Interviewer: The target is a DUF4354 family protein from Pseudomonadota: MNLKLFVAAVSCSVSFSAFADITDSIAVYSTQKNQGSVSLGEKSFFTKDFKISIANISNKPIDLNKICLRAFSKDGKEFKLDTIDEKLAKGLLSPGKSINGFAVFASDDASVSTAAVVKALSVCK

The starting nanobody, numbered sequentially like the target, is: QVQLVESGGGLVQPGGSLRLSCAASGFTFSLYSMGWFRQDPGKEREFVAALFGLLGITAYADSVKGRFTISRDNAKNTLYLQMNNPKPEDTAVYYCARLDGSPNILNPAKYQYWGQGTQVTVSS

Here is the predicted structure of the unmutated complex.
């Protein structure tokens, strides 16, 4: 009387949910560079440059068109992008790759000089 | 490859008007700051006007303020310089240029890409 007991191994397939924010798939590194100002009659326009590196830390291509960069001070004040190296703003970034370029942020007052970090957002406005 | 091509130069009478165009190709125009410079023979390039990137803010040299207007059409990838009430001292070769980064919009050495220029002659 041969009773063979087979223990079936349950394979657990891990499914990735499609709801993950695209910014969870990238790392953004920023280095402060130059500051500037331009007089516009009675008011001034102030800028701060950053060297930006974006790395794709996932296993899928990232569409750079779907992210935007914002600069922040240590106390959370947000600064708008003025100019950006096109290679940071458009196209696909392959898995495990990184790309470098400039980004310039601006404010109506001198407060942009306090910008310390650049972050990627998936909702641009 | 980035290309900038100026056009619209020529002879104009004092008090008249002229519009210069700069057709840009090989890049997304709206992402960058752009400027107009001019040059007399034997002199360095002189800043005329700039238009900043996404914010669209403008700056002018004092010598042209109130007479010249910089503008752009992002759909046509084209920068403009409207020259109203030109004077004989506005006679020069006019260049458009693209700035990568900031600051110091007045310094021609900070601009990475240049057109070939267009001659403007204001009759005396």
């Amino acid at each position: 009387m041969n009773l063979k007991l087979f223990v079936a191994a349950v394979s657990c397939s891990v499914s990735f949910s499609a709801f993950a924010d695209i910014t969870d798939s990238i790392a953004v590194y920023s280095t402060q560079k130059n500051q500037g100002s331009v007089s516009l009659g009675e008011k001034s326009f102030f800028t701060k440059d950053f060297k930006i590196s974006i790395a794709n830390i996932s296993n899928k291509p990232i569409d750079l068109n779907k992210i935007c960069l914002r600069a922040f001070s240590k106390d959370g004040k947000e600064f708008k992008l003025d100019t950006i190296d096109e290679k940071l703003a458009k196209g696909l970034l392959s898995p495990g790759k990184s790309i470098n370029g400039f980004a310039v942020f601006a404010s109506d007052d001198a407060s942009v000089s306090t910008a310390a970090v650049v972050k990627a957002l998936s909702v641009c406005k | 490859q980035v290309q900038l091509v100026e056009s619209g130069g020529g002879l104009v009478q004092p008090g008249g008007s002229l519009r210069l165009s700069c057709a840009a190709s090989g890049f997304t125009f709206s992402l960058y700051s752009m400027g107009w410079f001019r040059q007399d023979p034997g002199k360095e390039r002189e800043f005329v006007a700039a238009l900043f990137g996404l914010l669209g803010i403008t700056a002018y040299a004092d010598s042209v303020k109130g007479r010249f207007t910089i503008s752009r059409d992002n759909a046509k990838n084209t920068l403009y310089l409207q020259m109203n009430n030109p004077k004989p001292e506005d006679t020069a070769v006019y260049y458009c240029a693209r700035l990568d980064g900031s600051p110091n919009i007045l310094n021609p050495a900070k601009y990475q890409y240049w057109g070939q220029g267009t001659q403007v002659t204001v009759s005396s």

Designer: All structures and binding outcomes here are computational predictions, not measurements.

Interviewer: What does Lys110Asp do in the nanobody's CDR3?

Designer: Lys110 has no stable contact with the target, yet the mutant is a poorer predicted binder and is dropped. Aspartate makes no lasting contact either, but binder Ser102 loses a hydrogen bond to target Asp49, so the charge reversal may act indirectly.

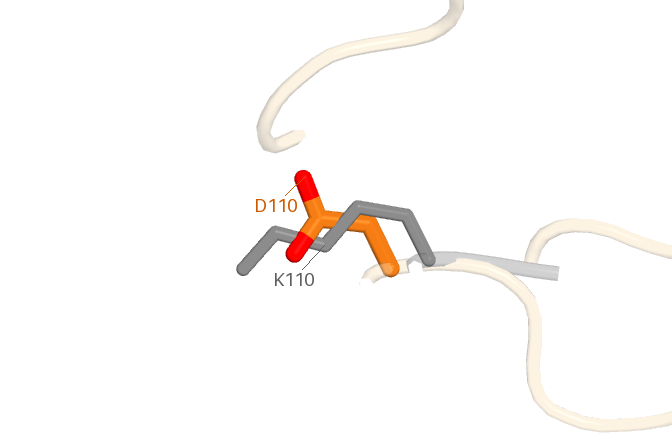
Lys110Asp, with the old side chain gray and the new orange; target residues, elsewhere blue, are too distant to draw. Only one of the repeated predictions is pictured each time, with dashes for its possible hydrogen bonds; only those that persist from model to model count as bonds in the text.

Interviewer: And Ile57Val, in CDR2?

Designer: Ile57 rests against target Leu40 and Phe45. The mutant scores above the start and becomes the reference, the design that further mutations build on. Valine keeps both contacts, while binder Leu55 now reaches target Lys80. Removing a carbon may let the loop settle closer.

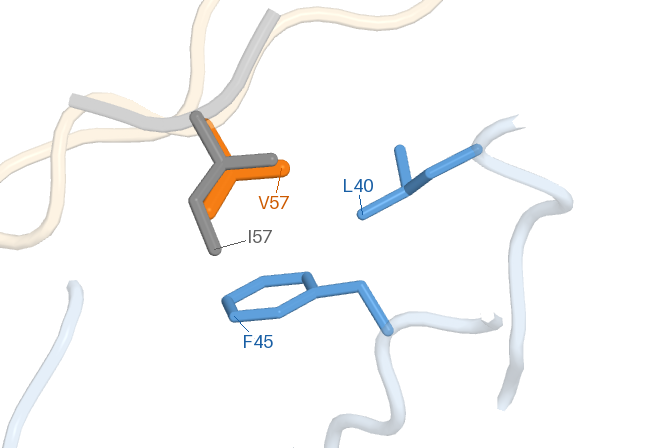
Ile57Val beside target Leu40 and Phe45.

Interviewer: What about Ser30Arg/Ser33Leu, in CDR1?

Designer: Ser30 has no steady partner, and Ser33 grazes target Asp82 and Thr83. The pair is predicted to bind better and is kept. Arg30 stays free and Leu33 only brushes Thr83, but binder Leu54 gains a backbone hydrogen bond to Asp82. The benefit may be indirect, and neither mutation can be credited alone.

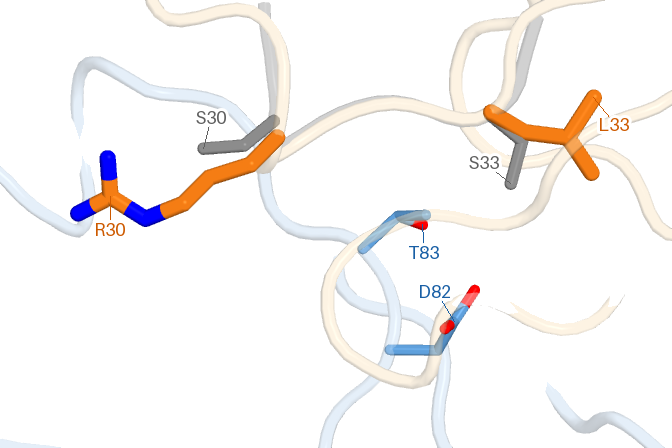
Ser30Arg/Ser33Leu with target Asp82 and Thr83.

Interviewer: How does Phe29Leu/Leu55Phe/Leu99Arg/Leu106Arg fare?

Designer: Of these, only Leu55 engages the target, at Phe45, Lys80 and Asp82. The calculation favors this mutant, making it the reference. Phe55 keeps those partners and adds target Leu81 and Ala106, while Arg106 skims target Ser39. Binder Ser102 gains hydrogen bonds to target Thr47 and Asp49, though binder Thr28 stops packing against target Lys90. The broad ring plausibly covers its patch more fully, but its contribution isn't isolated.

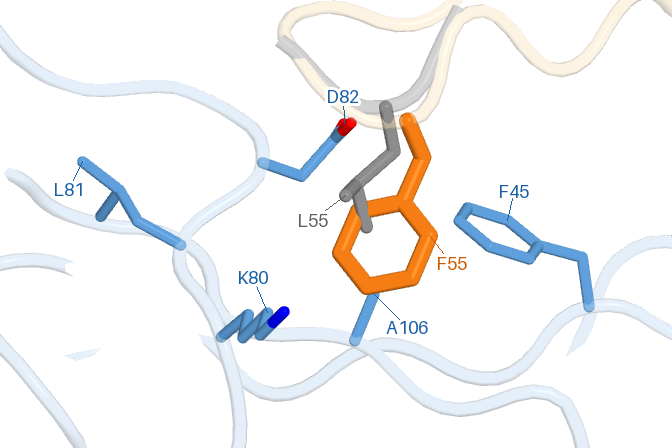
Leu55Phe among target Phe45, Lys80, Leu81, Asp82 and Ala106.

Interviewer: What happens with Val57Met/Gly101Trp?

Designer: Val57 sits against target Leu40 and Phe45, while Gly101, in CDR3, lightly touches target Asp49, Phe102 and Val104. The modelled interaction gets much weaker. Methionine retains valine's partners, and tryptophan presses against target Lys33, Asp49, Phe50 and Phe102. That could represent crowding where glycine left room, although either mutation may be responsible.

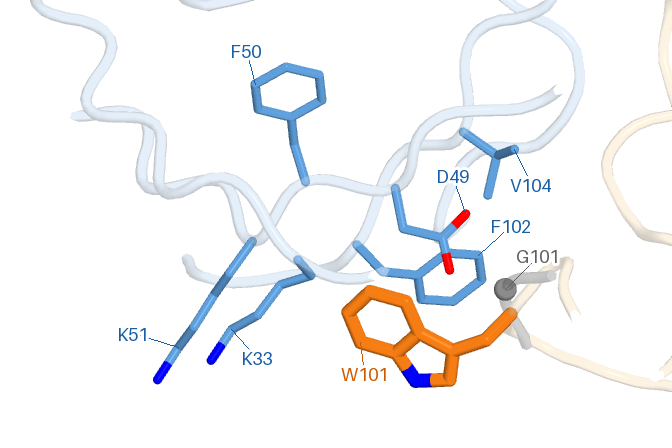
Gly101Trp with nearby target residues, including Lys33, Asp49, Phe50 and Phe102.

Interviewer: And Phe52Ile, in CDR2?

Designer: Phe52 lies against target Val38, Phe45 and Asp82. The mutant scores about level with the reference, which stays. Isoleucine only grazes those residues and Thr83. Binder Gly53 loses its backbone hydrogen bond to Asp82, while binder Ser102 picks up target Val104. The ring appears dispensable despite its contacts.

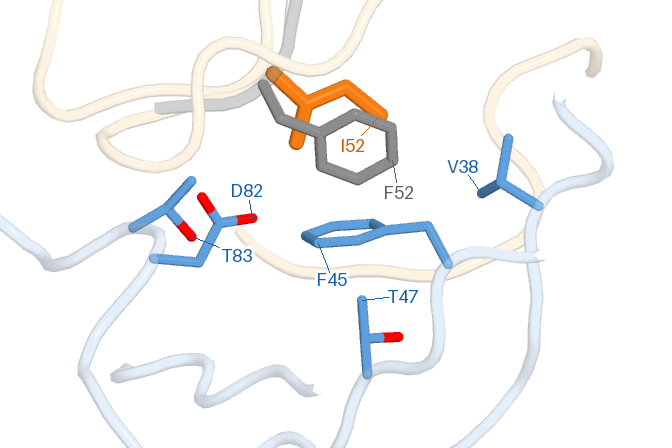
Phe52Ile with target Val38, Phe45, Thr47, Asp82 and Thr83.

Interviewer: What comes of Tyr32Trp/Val57Glu/Asp100Trp/Ser102Phe?

Designer: Tyr32 meets target Asp85, Glu86 and Phe102, hydrogen bonding to the Glu86 backbone. Val57 covers target Leu40 and Phe45, Asp100 touches Phe102, and Ser102 bonds to target Thr47 and Asp49. This mutant is predicted to bind far worse. It has no reliable placement, so its contacts are unknown. Removing two bonding hydroxyls and putting charge on a nonpolar patch are possible causes.

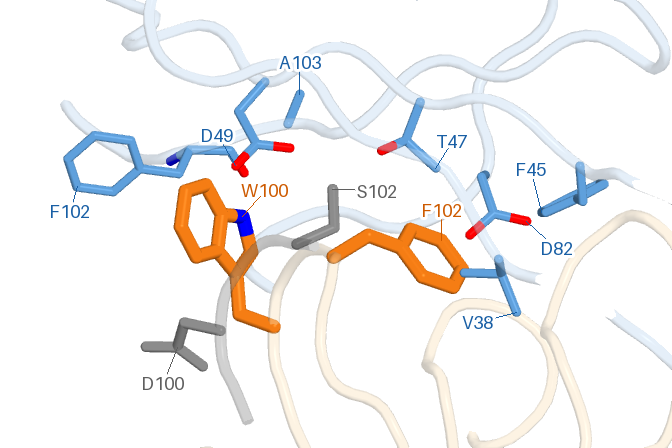
Asp100Trp/Ser102Phe with target residues including Thr47, Asp49 and Phe102.

Interviewer: And Phe27Arg/Leu31Ile/Thr58Pro/Asp100Glu?

Designer: Phe27 brushes target Glu86, Thr58 brushes target Leu40, and Asp100 leans on target Phe102. Leu31 contacts target Ile84 and Glu86, pairing backbones with Ile84. The mutant scores far below the reference, and how it would sit is uncertain. Proline or the beta-branched isoleucine might distort the backbone, but their effects can't be separated from the rest.

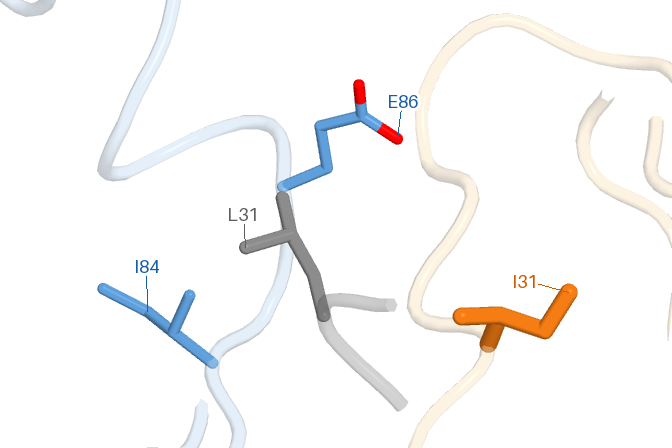
Leu31Ile, overlaid on the reference's pose, beside target Ile84 and Glu86.

Interviewer: What does Leu31Lys/Phe55Lys do?

Designer: Leu31 lies on target Ile84 and Glu86, and Phe55 spans target Phe45, Lys80, Leu81, Asp82 and Ala106. The calculation disfavors the pair. Lys31 keeps its contacts and adds a salt bridge to Glu86. Lys55 forms one with target Asp108, but now packs only against Phe45. Salt bridges must compete with water, and these probably fail to repay the lost packing.

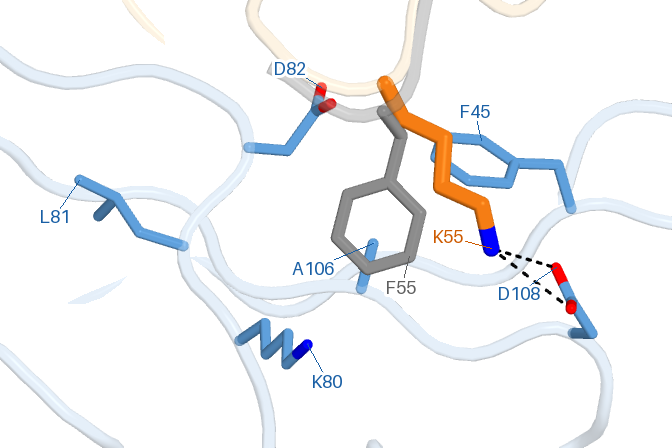
Phe55Lys with target Phe45, Lys80, Leu81, Asp82, Ala106 and Asp108.

Interviewer: How about Thr58Val, in CDR2?

Designer: Thr58 just reaches target Leu40. Predicted binding is essentially unchanged, so threonine stays. The similarly shaped valine makes the same glancing contact, and binder Ser102 adds target Val104. The hydroxyl at 58 seems to matter little.

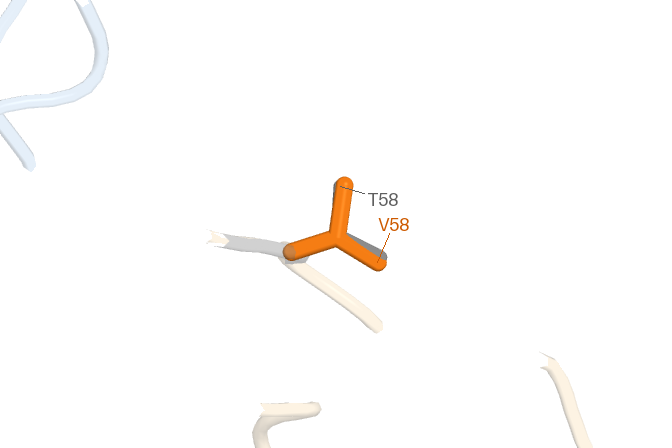
Thr58Val, with no target residue near enough to draw.

Interviewer: And Arg106Lys, in CDR3?

Designer: Arg106 skims target Ser39. The calculation has no real preference, and arginine is retained. Lysine keeps the charge without any steady contact, suggesting that the touch on Ser39 contributes little.

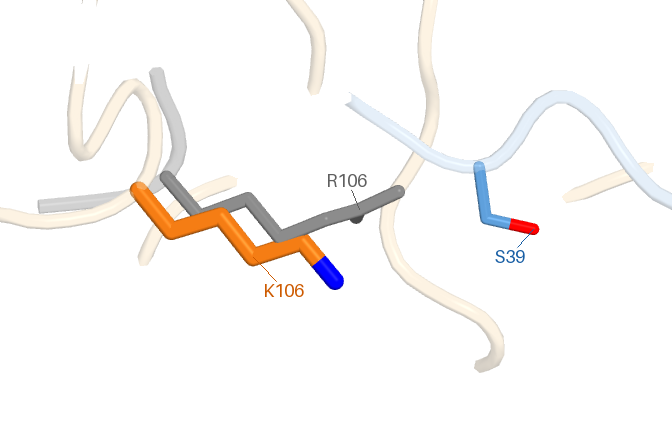
Arg106Lys near target Ser39.

Interviewer: What about Phe52Leu?

Designer: This replaces the ring lying on target Val38, Phe45 and Asp82. The mutant scores about the same and isn't adopted. Leucine holds only Phe45. As with isoleucine, binder Gly53 loses its bond to Asp82 and binder Ser102 gains target Val104, which may compensate.

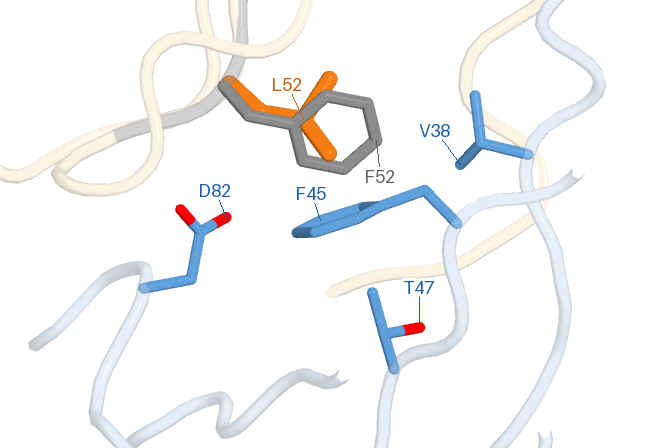
Phe52Leu with target Val38, Phe45, Thr47 and Asp82.

Interviewer: How does Gly53Lys/Pro103Lys compare?

Designer: Gly53 bonds through its backbone to target Asp82, and Pro103 lies along target Asn34, Gln35 and Gly36. The mutant is a much poorer predicted binder. Lys53 keeps the bond and packs against Asp82, but Lys103 retains only Asn34. Despite some new contacts nearby, binder Leu54 loses its backbone pairing with Asp82, and binder Phe55 leaves target Lys80 and Leu81. The long side chains may unsettle both loops.

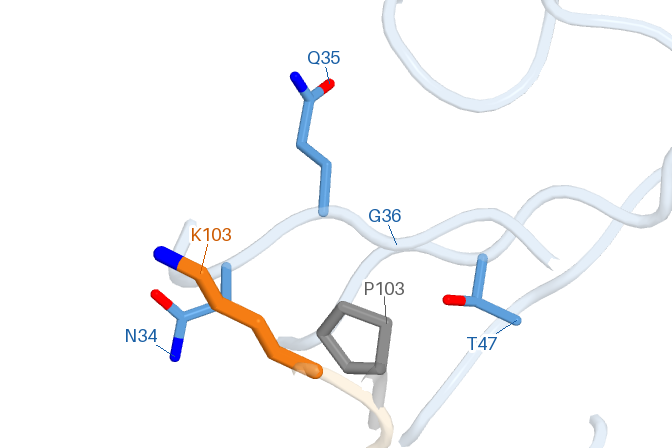
Pro103Lys beside target Asn34, Gln35, Gly36 and Thr47.

Interviewer: And Tyr32His/Gly53Tyr/Val57Trp/Gly101Arg?

Designer: Tyr32 contacts target Asp85, Glu86 and Phe102, and Gly53 bonds to target Asp82. Val57 covers target Leu40 and Phe45, while Gly101 grazes target Asp49, Phe102 and Val104. The calculation strongly disfavors this mutant. No trustworthy pose emerges to explain why, though large residues replacing glycines and valine could well cause clashes.

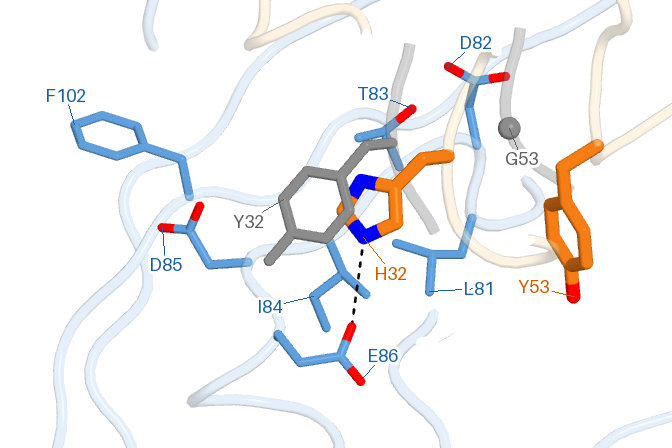
Tyr32His/Gly53Tyr with target Leu81 through Glu86 and Phe102.

Interviewer: What does Leu54Met do in CDR2?

Designer: Leu54 rests on target Leu81 and Asp82, with backbone hydrogen bonds to the latter. The modelled interaction holds about steady, and leucine stays. Methionine preserves all these contacts, probably because it is similarly nonpolar and the bonds come from the main chain.

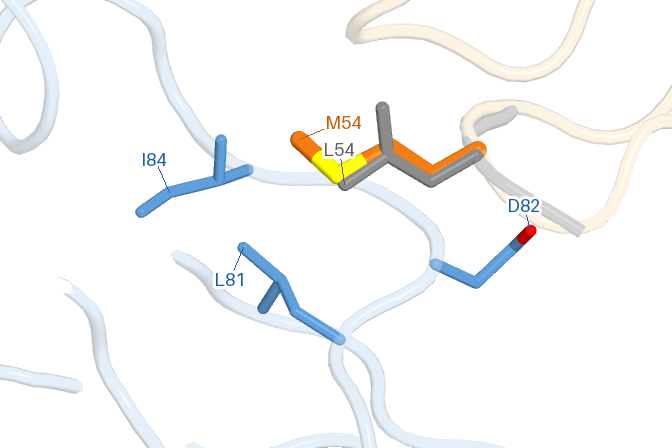
Leu54Met beside target Leu81, Asp82 and Ile84.

Interviewer: Which design is best overall?

Designer: The one carrying Phe29Leu/Ser30Arg/Ser33Leu/Leu55Phe/Ile57Val/Leu99Arg/Leu106Arg. It has a confidently modelled interface and is predicted to bind far better than the start: QVQLVESGGGLVQPGGSLRLSCAASGFTLRLYLMGWFRQDPGKEREFVAALFGLFGVTAYADSVKGRFTISRDNAKNTLYLQMNNPKPEDTAVYYCARRDGSPNIRNPAKYQYWGQGTQVTVSS

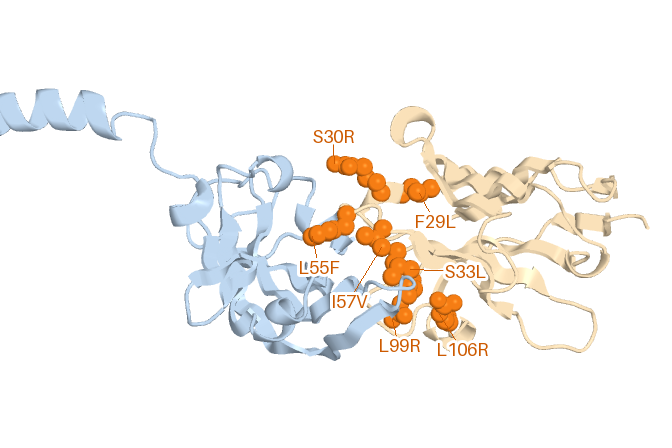
The final complex, with the target pale blue, the binder pale orange and side chains that differ from the start as orange spheres.

Interviewer: What does this target want from a binder?

Designer: The predictions favor backbone pairing with a target strand, binder Leu54 to Asp82 and binder Leu31 to Ile84, supported by nonpolar packing. That means a broad phenylalanine at binder position 55 and a compact valine at 57, both against target Phe45. The favored design also keeps hydrogen bonds from Thr28 and Tyr32 to target Glu86, and from Ser102 to target Thr47 and Asp49, with Pro103 lying along target Asn34 to Gly36. Binder positions 52 and 54 tolerate the other hydrophobic residues tried, and 58 and 106 accept similar replacements.

The calculation disfavors aspartate at binder position 110. It also argues against enlarging Gly53 or Gly101, or trading packing for charge at 55, 57 or 103, though those warnings come only from combined mutations.